A helical minibinder against a Helicobacter dihydroneopterin aldolase/epimerase domain-containing protein

The surface covered by the binder was a mostly helical patch on a dihydroneopterin aldolase/epimerase domain-containing protein from an unclassified Helicobacter. It offered a mixture of charged and hydrophobic side chains to a minibinder of 65 residues. All structures were computer predictions, and every effect on binding was estimated from them rather than measured.

Target sequence: MVFTLVIDSKLKAVIGILDSEAKPQALKLKAKIKYEYENTNKAYLNYASILRCIESRLEEGGYGLLEDALLDISRLLFIKYPSIKSLDLSLIKLEIIEGAKVGARLKIKNSELF

Starting binder: SILEEYLAQLRRMLKEVKENPTKESRKKLITLLIKYLTYYMKYGKDEESKEFVKAAKEILDEAMA

Predicted complex (target, then binder):
């Protein structure tokens, strides 16, 4: 059976090409992660581990573009968690433009990378 | 072989990360692991490539521990 893990989290990270973005900024992470689950298999996704993986990569990566961060995170998640079939990830800058939230979204299947 | 060279490089980088951990050393290693794994998981059909993928995944797990 295929289940969807849902994550809605606020994060801080250094990301962006603007001078004002040299310090950590508030981000919203929205994720829907489709994965294969078999009860007799005892395979499960550890959502705390996945969230730590995403946060660690963002902290270390120093990305300029949200698109590059999303692609790298997607590759990393597919590699680390073989049961993941598809990812729907959004990273949204919450405070970069007054009155607006601006982000990028990647929907990608394992088969599109591997 | 080129894959033996890549693996030797990855193991040297892992040793450096373990002995002198910095954000830059971890970033460099994990970035290279993702690059190699993405390519060889997609295109590596021979046994040498499959062995490389297995070993590189183990290095990735250690780098992220």

The binder initially met the target with its second and third helices. In helix 2, Lys23 and Arg26 formed salt bridges with target Glu59 and Glu60, Lys27 hydrogen-bonded to the backbone of target Gly61, and Thr31 hydrogen-bonded to target Arg57. Further along, Ile34, Leu37, Thr38, Met41 and Lys42 covered target Arg75, Leu76, Ile79 and Phe114. From helix 3, Leu60 and Met64 reached target Leu76, with Met64 also touching target Lys80. Each mutant was made from, and compared with, the template, meaning the best design up to that point.

With p.Ser25Ala + p.Arg26His + p.Tyr36Ser, predicted affinity decreased sharply. The mutant could not be placed reliably on the target, so it had no new contacts to inspect. Of these helix 2 residues, only Arg26 had made steady contact, through its salt bridge to target Glu60. Histidine is shorter and usually uncharged, while losing the Tyr36 ring might have disturbed the binder's own fold.

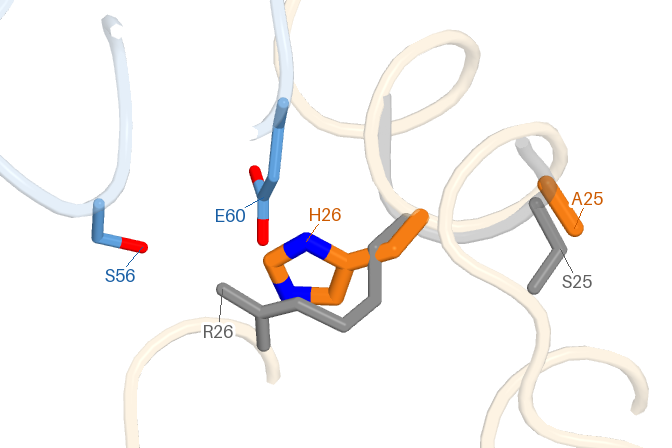
Binder p.Arg26His and p.Ser25Ala overlaid on the template's pose near target Ser56 and Glu60, with old side chains gray, new ones orange and target residues blue. Throughout, dashed lines are the polar contacts of just the one model drawn; the text goes by what most predictions agree on, which may be fewer bonds.

For p.Lys27Asn + p.Met41Gln + p.Lys42Leu, predicted binding was weaker. Binder Asn27 hydrogen-bonded to target Arg57 in place of Gly61, and the bond from binder Thr31 to that arginine disappeared, as did Arg26's packing against target Glu60. Polar Gln41 only grazed target Phe78 and Ile79, whereas methionine had rested against Ile79 and Phe114. Binder Leu42 kept contact with Phe114 and Tyr43 gained it, apparently without making up the difference.

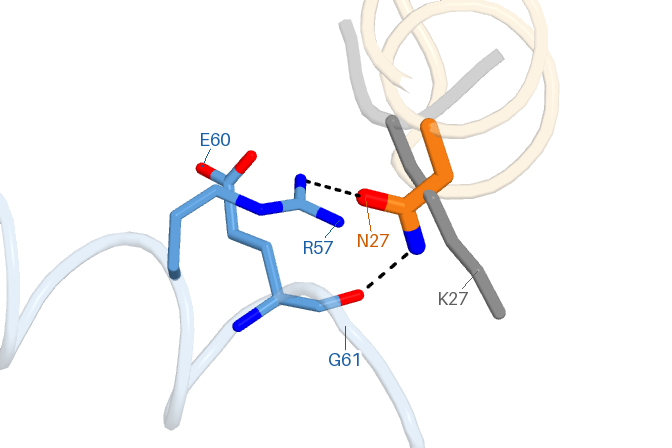
Binder p.Lys27Asn with target Arg57, Glu60 and Gly61.

In helix 3, p.Lys57Phe + p.Leu60Glu produced a large predicted loss, and the binder's position became uncertain. Binder Lys57 had merely brushed target Ile79, but Leu60 had sat against target Leu76. Putting a carboxylate beside a leucine was a plausible cause, since a charged group pays heavily for losing its water.

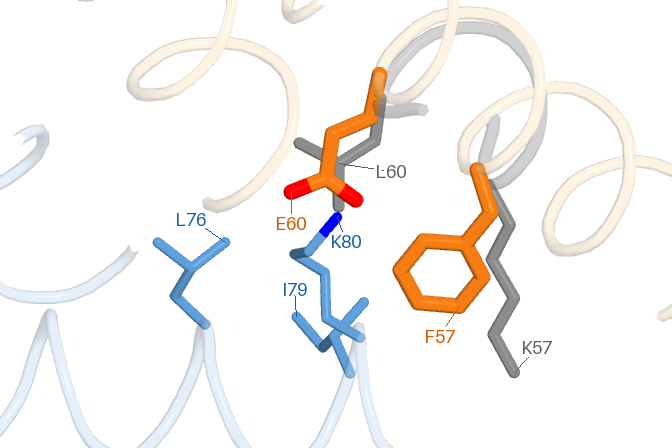
Binder p.Lys57Phe and p.Leu60Glu superimposed on the template's pose beside target Leu76, Ile79 and Lys80.

Predicted affinity was much lower for p.Lys23Tyr + p.Lys42Gln, which yielded no dependable complex. The two lysines lay at opposite ends of helix 2, with Lys23 paired to target Glu59 and Lys42 lying against target Phe114. Tyrosine cannot form a salt bridge, and glutamine offers an aromatic ring a shorter, neutral chain. Either change could have mattered.

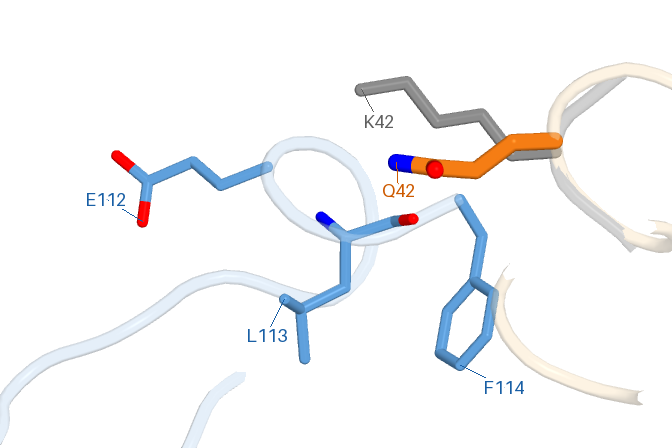
Binder p.Lys42Gln drawn on the template's pose near target Glu112, Leu113 and Phe114.

The combination p.Lys42Tyr + p.Met64Gln made predicted binding far weaker and left the docking unresolved. A rigid ring replaced the flexible lysine beside target Phe114, while an amide replaced the methionine that had touched target Leu76 and Lys80. The latter may have removed useful hydrophobic cover at the end of helix 3.

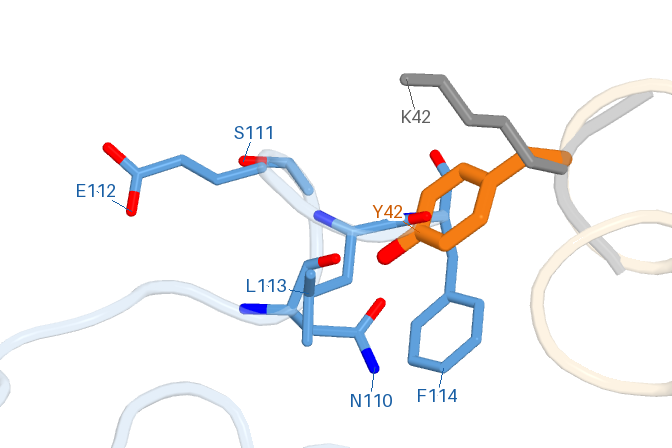
Binder p.Lys42Tyr laid over the template's pose beside target Asn110 through Phe114.

With p.Glu5Lys + p.Ile30Val, predicted affinity increased. Position 5, in helix 1, made no steady target contact in either form. In helix 2, Ile30 had only skimmed target Arg57 and Glu60, whereas Val30 settled against Arg57. The smaller side chain may have fitted the arginine's hydrocarbon stem better, although an indirect effect of Lys5 could not be excluded. This mutant became the template.

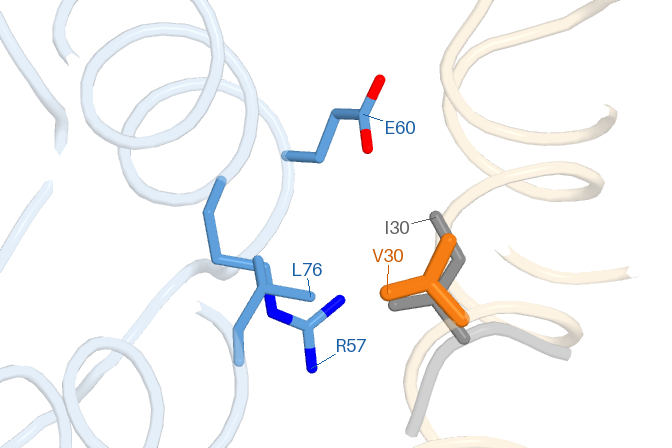
Binder p.Ile30Val among target Arg57, Glu60 and Leu76.

A large predicted loss followed p.Lys42Asn + p.Met64Tyr, with no trustworthy arrangement of the two chains. Asparagine has little of the hydrocarbon length that binder Lys42 had laid against target Phe114. Tyrosine, though largely hydrophobic, may have been too inflexible for the place Met64 had held by target Leu76 and Lys80.

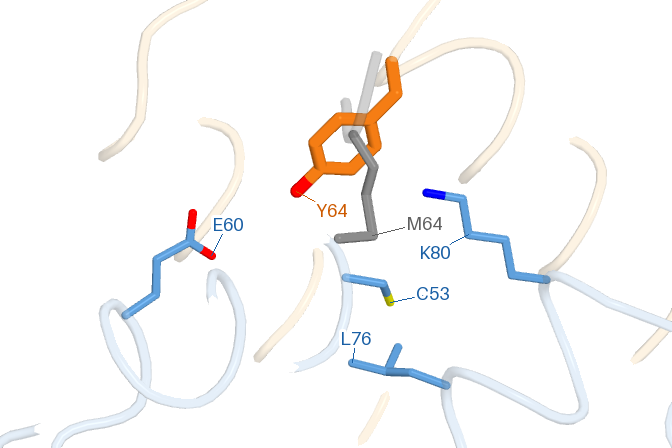
Binder p.Met64Tyr with target Cys53, Glu60, Leu76 and Lys80.

The helix 2 mutant p.Thr31Val + p.Thr38Ala + p.Met41Tyr had far lower predicted affinity, and its binding mode was undefined. Valine lacks the hydroxyl with which Thr31 had bonded to target Arg57. Alanine trimmed Thr38, which in this template touched target Arg75, and tyrosine added bulk where Met41 had met target Ile79 and Phe114. Their separate costs remained unknown.

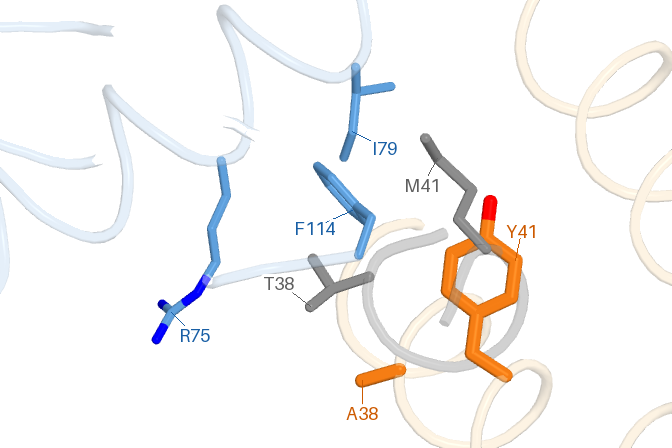
Binder p.Met41Tyr and p.Thr38Ala overlaid on the template's pose with target Arg75, Ile79 and Phe114.

After p.Arg26Lys + p.Met64Pro, predicted binding was much weaker and no convincing pose emerged. Lysine preserved the charge facing target Glu60, though not arginine's hydrogen-bonding geometry. Proline could not be expected to replace methionine's reach toward target Leu76 and Lys80, and might also have distorted the end of helix 3.

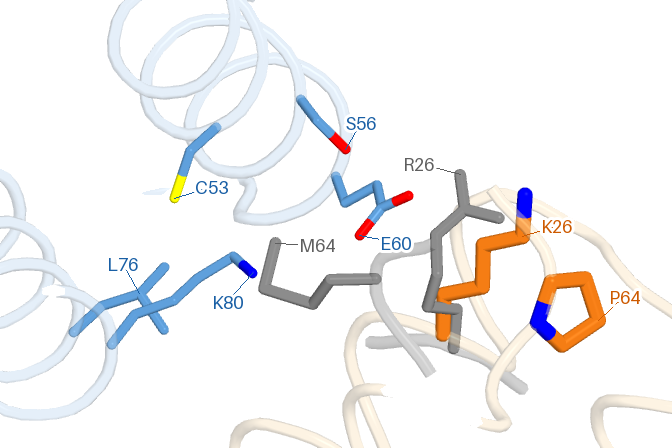
Binder p.Met64Pro and p.Arg26Lys placed on the template's pose near target Cys53, Ser56, Glu60, Leu76 and Lys80.

Predicted affinity decreased steeply with p.Leu37Arg + p.Lys57Met, and the complex could not be modelled reliably. Binder Leu37 had rested on target Ile79, which binder Lys57 touched only lightly. Introducing a long, charged arginine into that hydrophobic contact seemed the likelier problem.

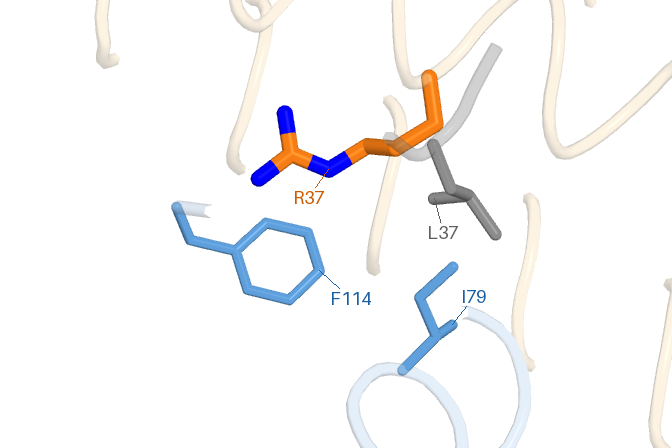
Binder p.Leu37Arg superimposed on the template's pose by target Ile79 and Phe114.

For p.Arg26Tyr + p.Leu37Tyr, the result was a large predicted loss, without a credible docking position. The first tyrosine gave up the charge that had paired with target Glu60. The second put a broad, polar-tipped ring where leucine had met target Ile79, and may have crowded that spot.

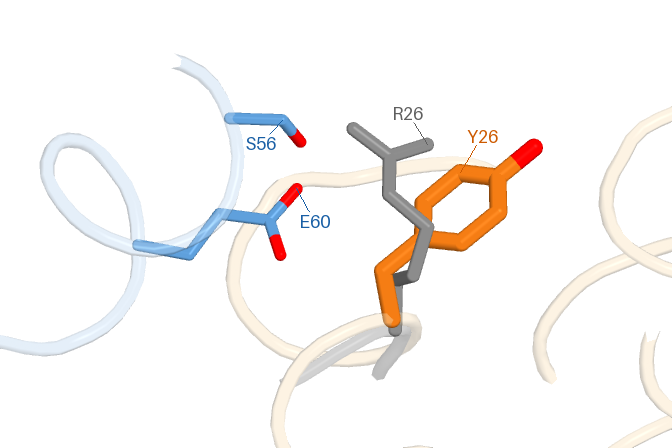
Binder p.Arg26Tyr drawn on the template's pose near target Ser56 and Glu60.

The pair p.Arg26Phe + p.Ile34Met gave much lower predicted affinity and an indeterminate pose. Phenylalanine could offer target Glu60 neither a charge nor a conventional hydrogen bond. Methionine kept position 34 hydrophobic, but lacked the compact, branched shape that isoleucine had presented to target Arg75 and Leu76.

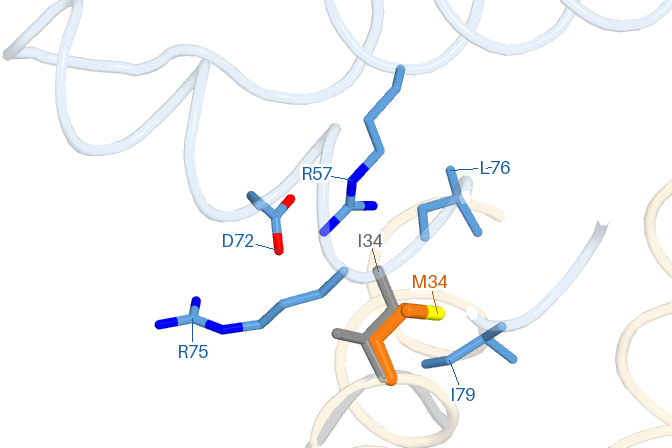
Binder p.Ile34Met laid over the template's pose among target Arg57, Asp72, Arg75, Leu76 and Ile79.

With p.Thr22Ser + p.Thr31Asp, predicted binding was stronger. Position 22, in a binder loop, had no steady target contact before or after. At position 31, the hydrogen bond to target Arg57 became a salt bridge. Asp31 also lay close to the like-charged target Asp72, but attraction to the arginine presumably outweighed that repulsion. Both mutations were carried into the template.

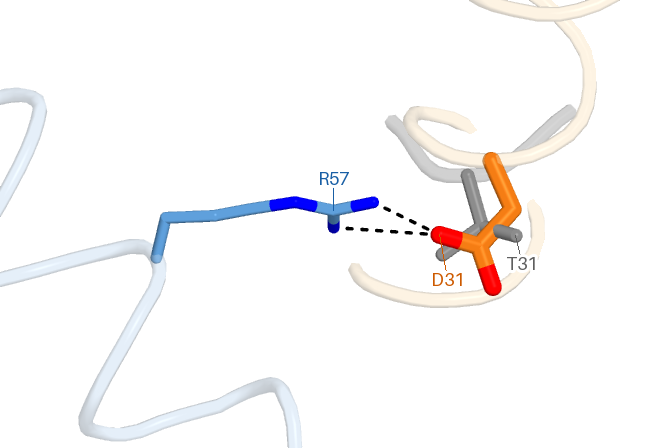
Binder p.Thr31Asp facing target Arg57.

Predicted affinity was lower for p.Leu3Ala + p.Val30Phe + p.Leu37Ile. Binder position 3 stayed away from the target, Ile37 retained the contact with target Ile79, and Phe30 reached target Leu76 as well as Arg57. Binder Lys57 gained packing and a backbone hydrogen bond at Ile79. However, binder Arg26, Met41 and Leu60 lost their packing against target Glu60, Ile79 and Lys80, respectively. The larger ring may have shifted the binder, trading established contacts for new ones.

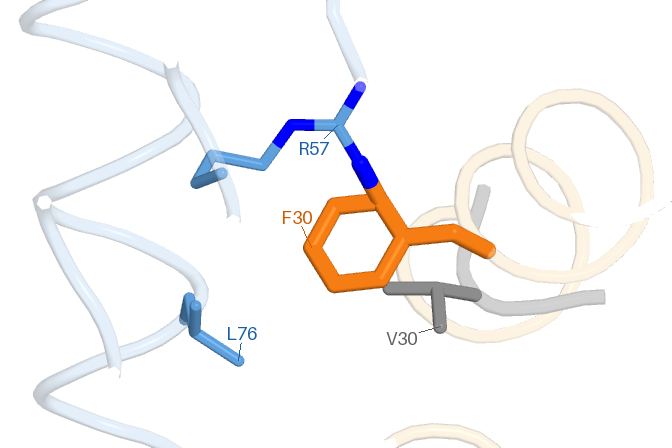
Binder p.Val30Phe beside target Arg57 and Leu76.

The mutant p.Lys42Val + p.Asp61Tyr showed a large predicted loss. Binder Val42 still touched target Phe114. In helix 3, Asp61 had formed a salt bridge with target Lys80, but Tyr61 simply leaned against that lysine, and binder Leu60 lost contact with it. The missing charge pair was a likely contributor, although the valine could have shared the cost.

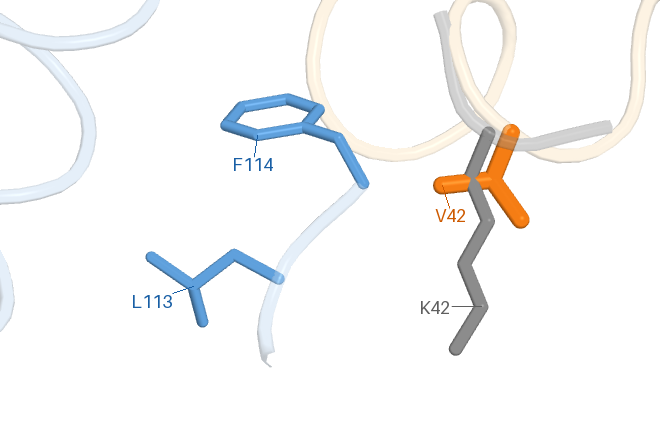
Binder p.Lys42Val with target Leu113 and Phe114.

With p.Lys27Glu + p.Lys42Asn, predicted binding became far weaker, and the binder had no well-defined place on the target. Binder Lys27 had lain against target Gly61, next to Glu59 and Glu60, so reversing its charge probably introduced repulsion. Asn42 again shortened the side chain that had met target Phe114.

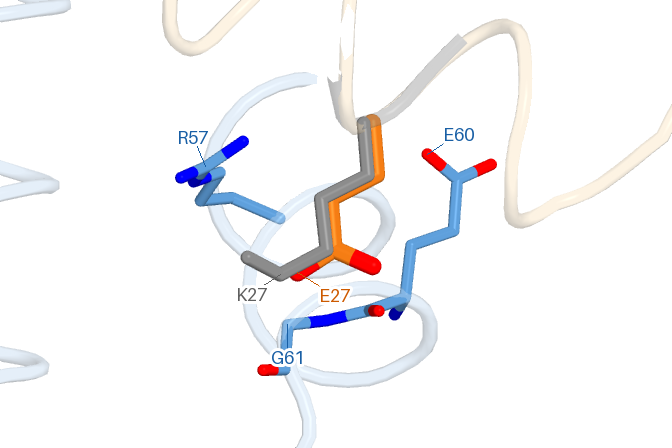
Binder p.Lys27Glu near target Arg57, Glu60 and Gly61.

For p.Gln9Glu + p.Ser25Ala + p.Arg26His, predicted affinity increased. Binder positions 9 and 25 made no steady target contact in either form. His26 stayed against target Glu60, exchanging the salt bridge for a hydrogen bond, and binder Lys23 regained a salt bridge to target Glu59 that had lapsed along the way. Binder Leu60 lost contact with target Lys80, and Met64 with target Leu76. Ala25 and His26 had also appeared in the first mutant, which suggests that p.Tyr36Ser was the liability there, although the templates differed too. All three mutations were kept.

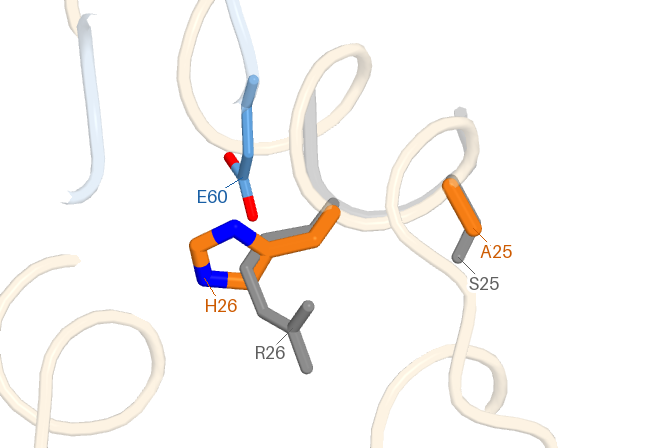
Binder p.Arg26His and p.Ser25Ala with target Glu60.

That mutant was the best design overall, with a confidently modelled interface and far stronger predicted binding than the start. It carried p.Glu5Lys + p.Gln9Glu + p.Thr22Ser + p.Ser25Ala + p.Arg26His + p.Ile30Val + p.Thr31Asp.

Final binder: SILEKYLAELRRMLKEVKENPSKEAHKKLVDLLIKYLTYYMKYGKDEESKEFVKAAKEILDEAMA

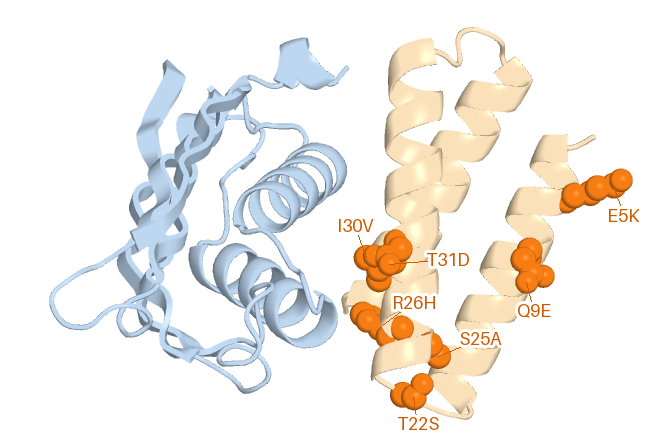
The whole final complex, with the target pale blue, the binder pale orange and side chains that differ from the start as orange spheres.

Because mutations always came in groups, the preferences at single positions remain inferences. At the polar end, the predictions favored binder Lys23 opposite target Glu59, a hydrogen-bonding His26 at Glu60, and Lys27 beside Glu60 and Gly61. Target Arg57 was best served by a compact Val30 and an acidic Asp31. The hydrophobic stretch formed by target Leu76, Ile79 and Phe114 suited binder Ile34, Leu37, Met41 and Leu60, with the long chain of Lys42 against Phe114. In helix 3, Asp61 paired with target Lys80, while Met64 touched Lys80 and Cys53.

The predictions also favored avoiding charges at binder positions 37 and 60, an acid at 27, and tyrosine or phenylalanine at the contact positions where they were tried. Every mutant that replaced Lys42 or Met64 had lower predicted affinity. The best modelled fit to this target came from keeping the aliphatic contacts in place and making small, chemically matched changes around target Arg57 and Glu60.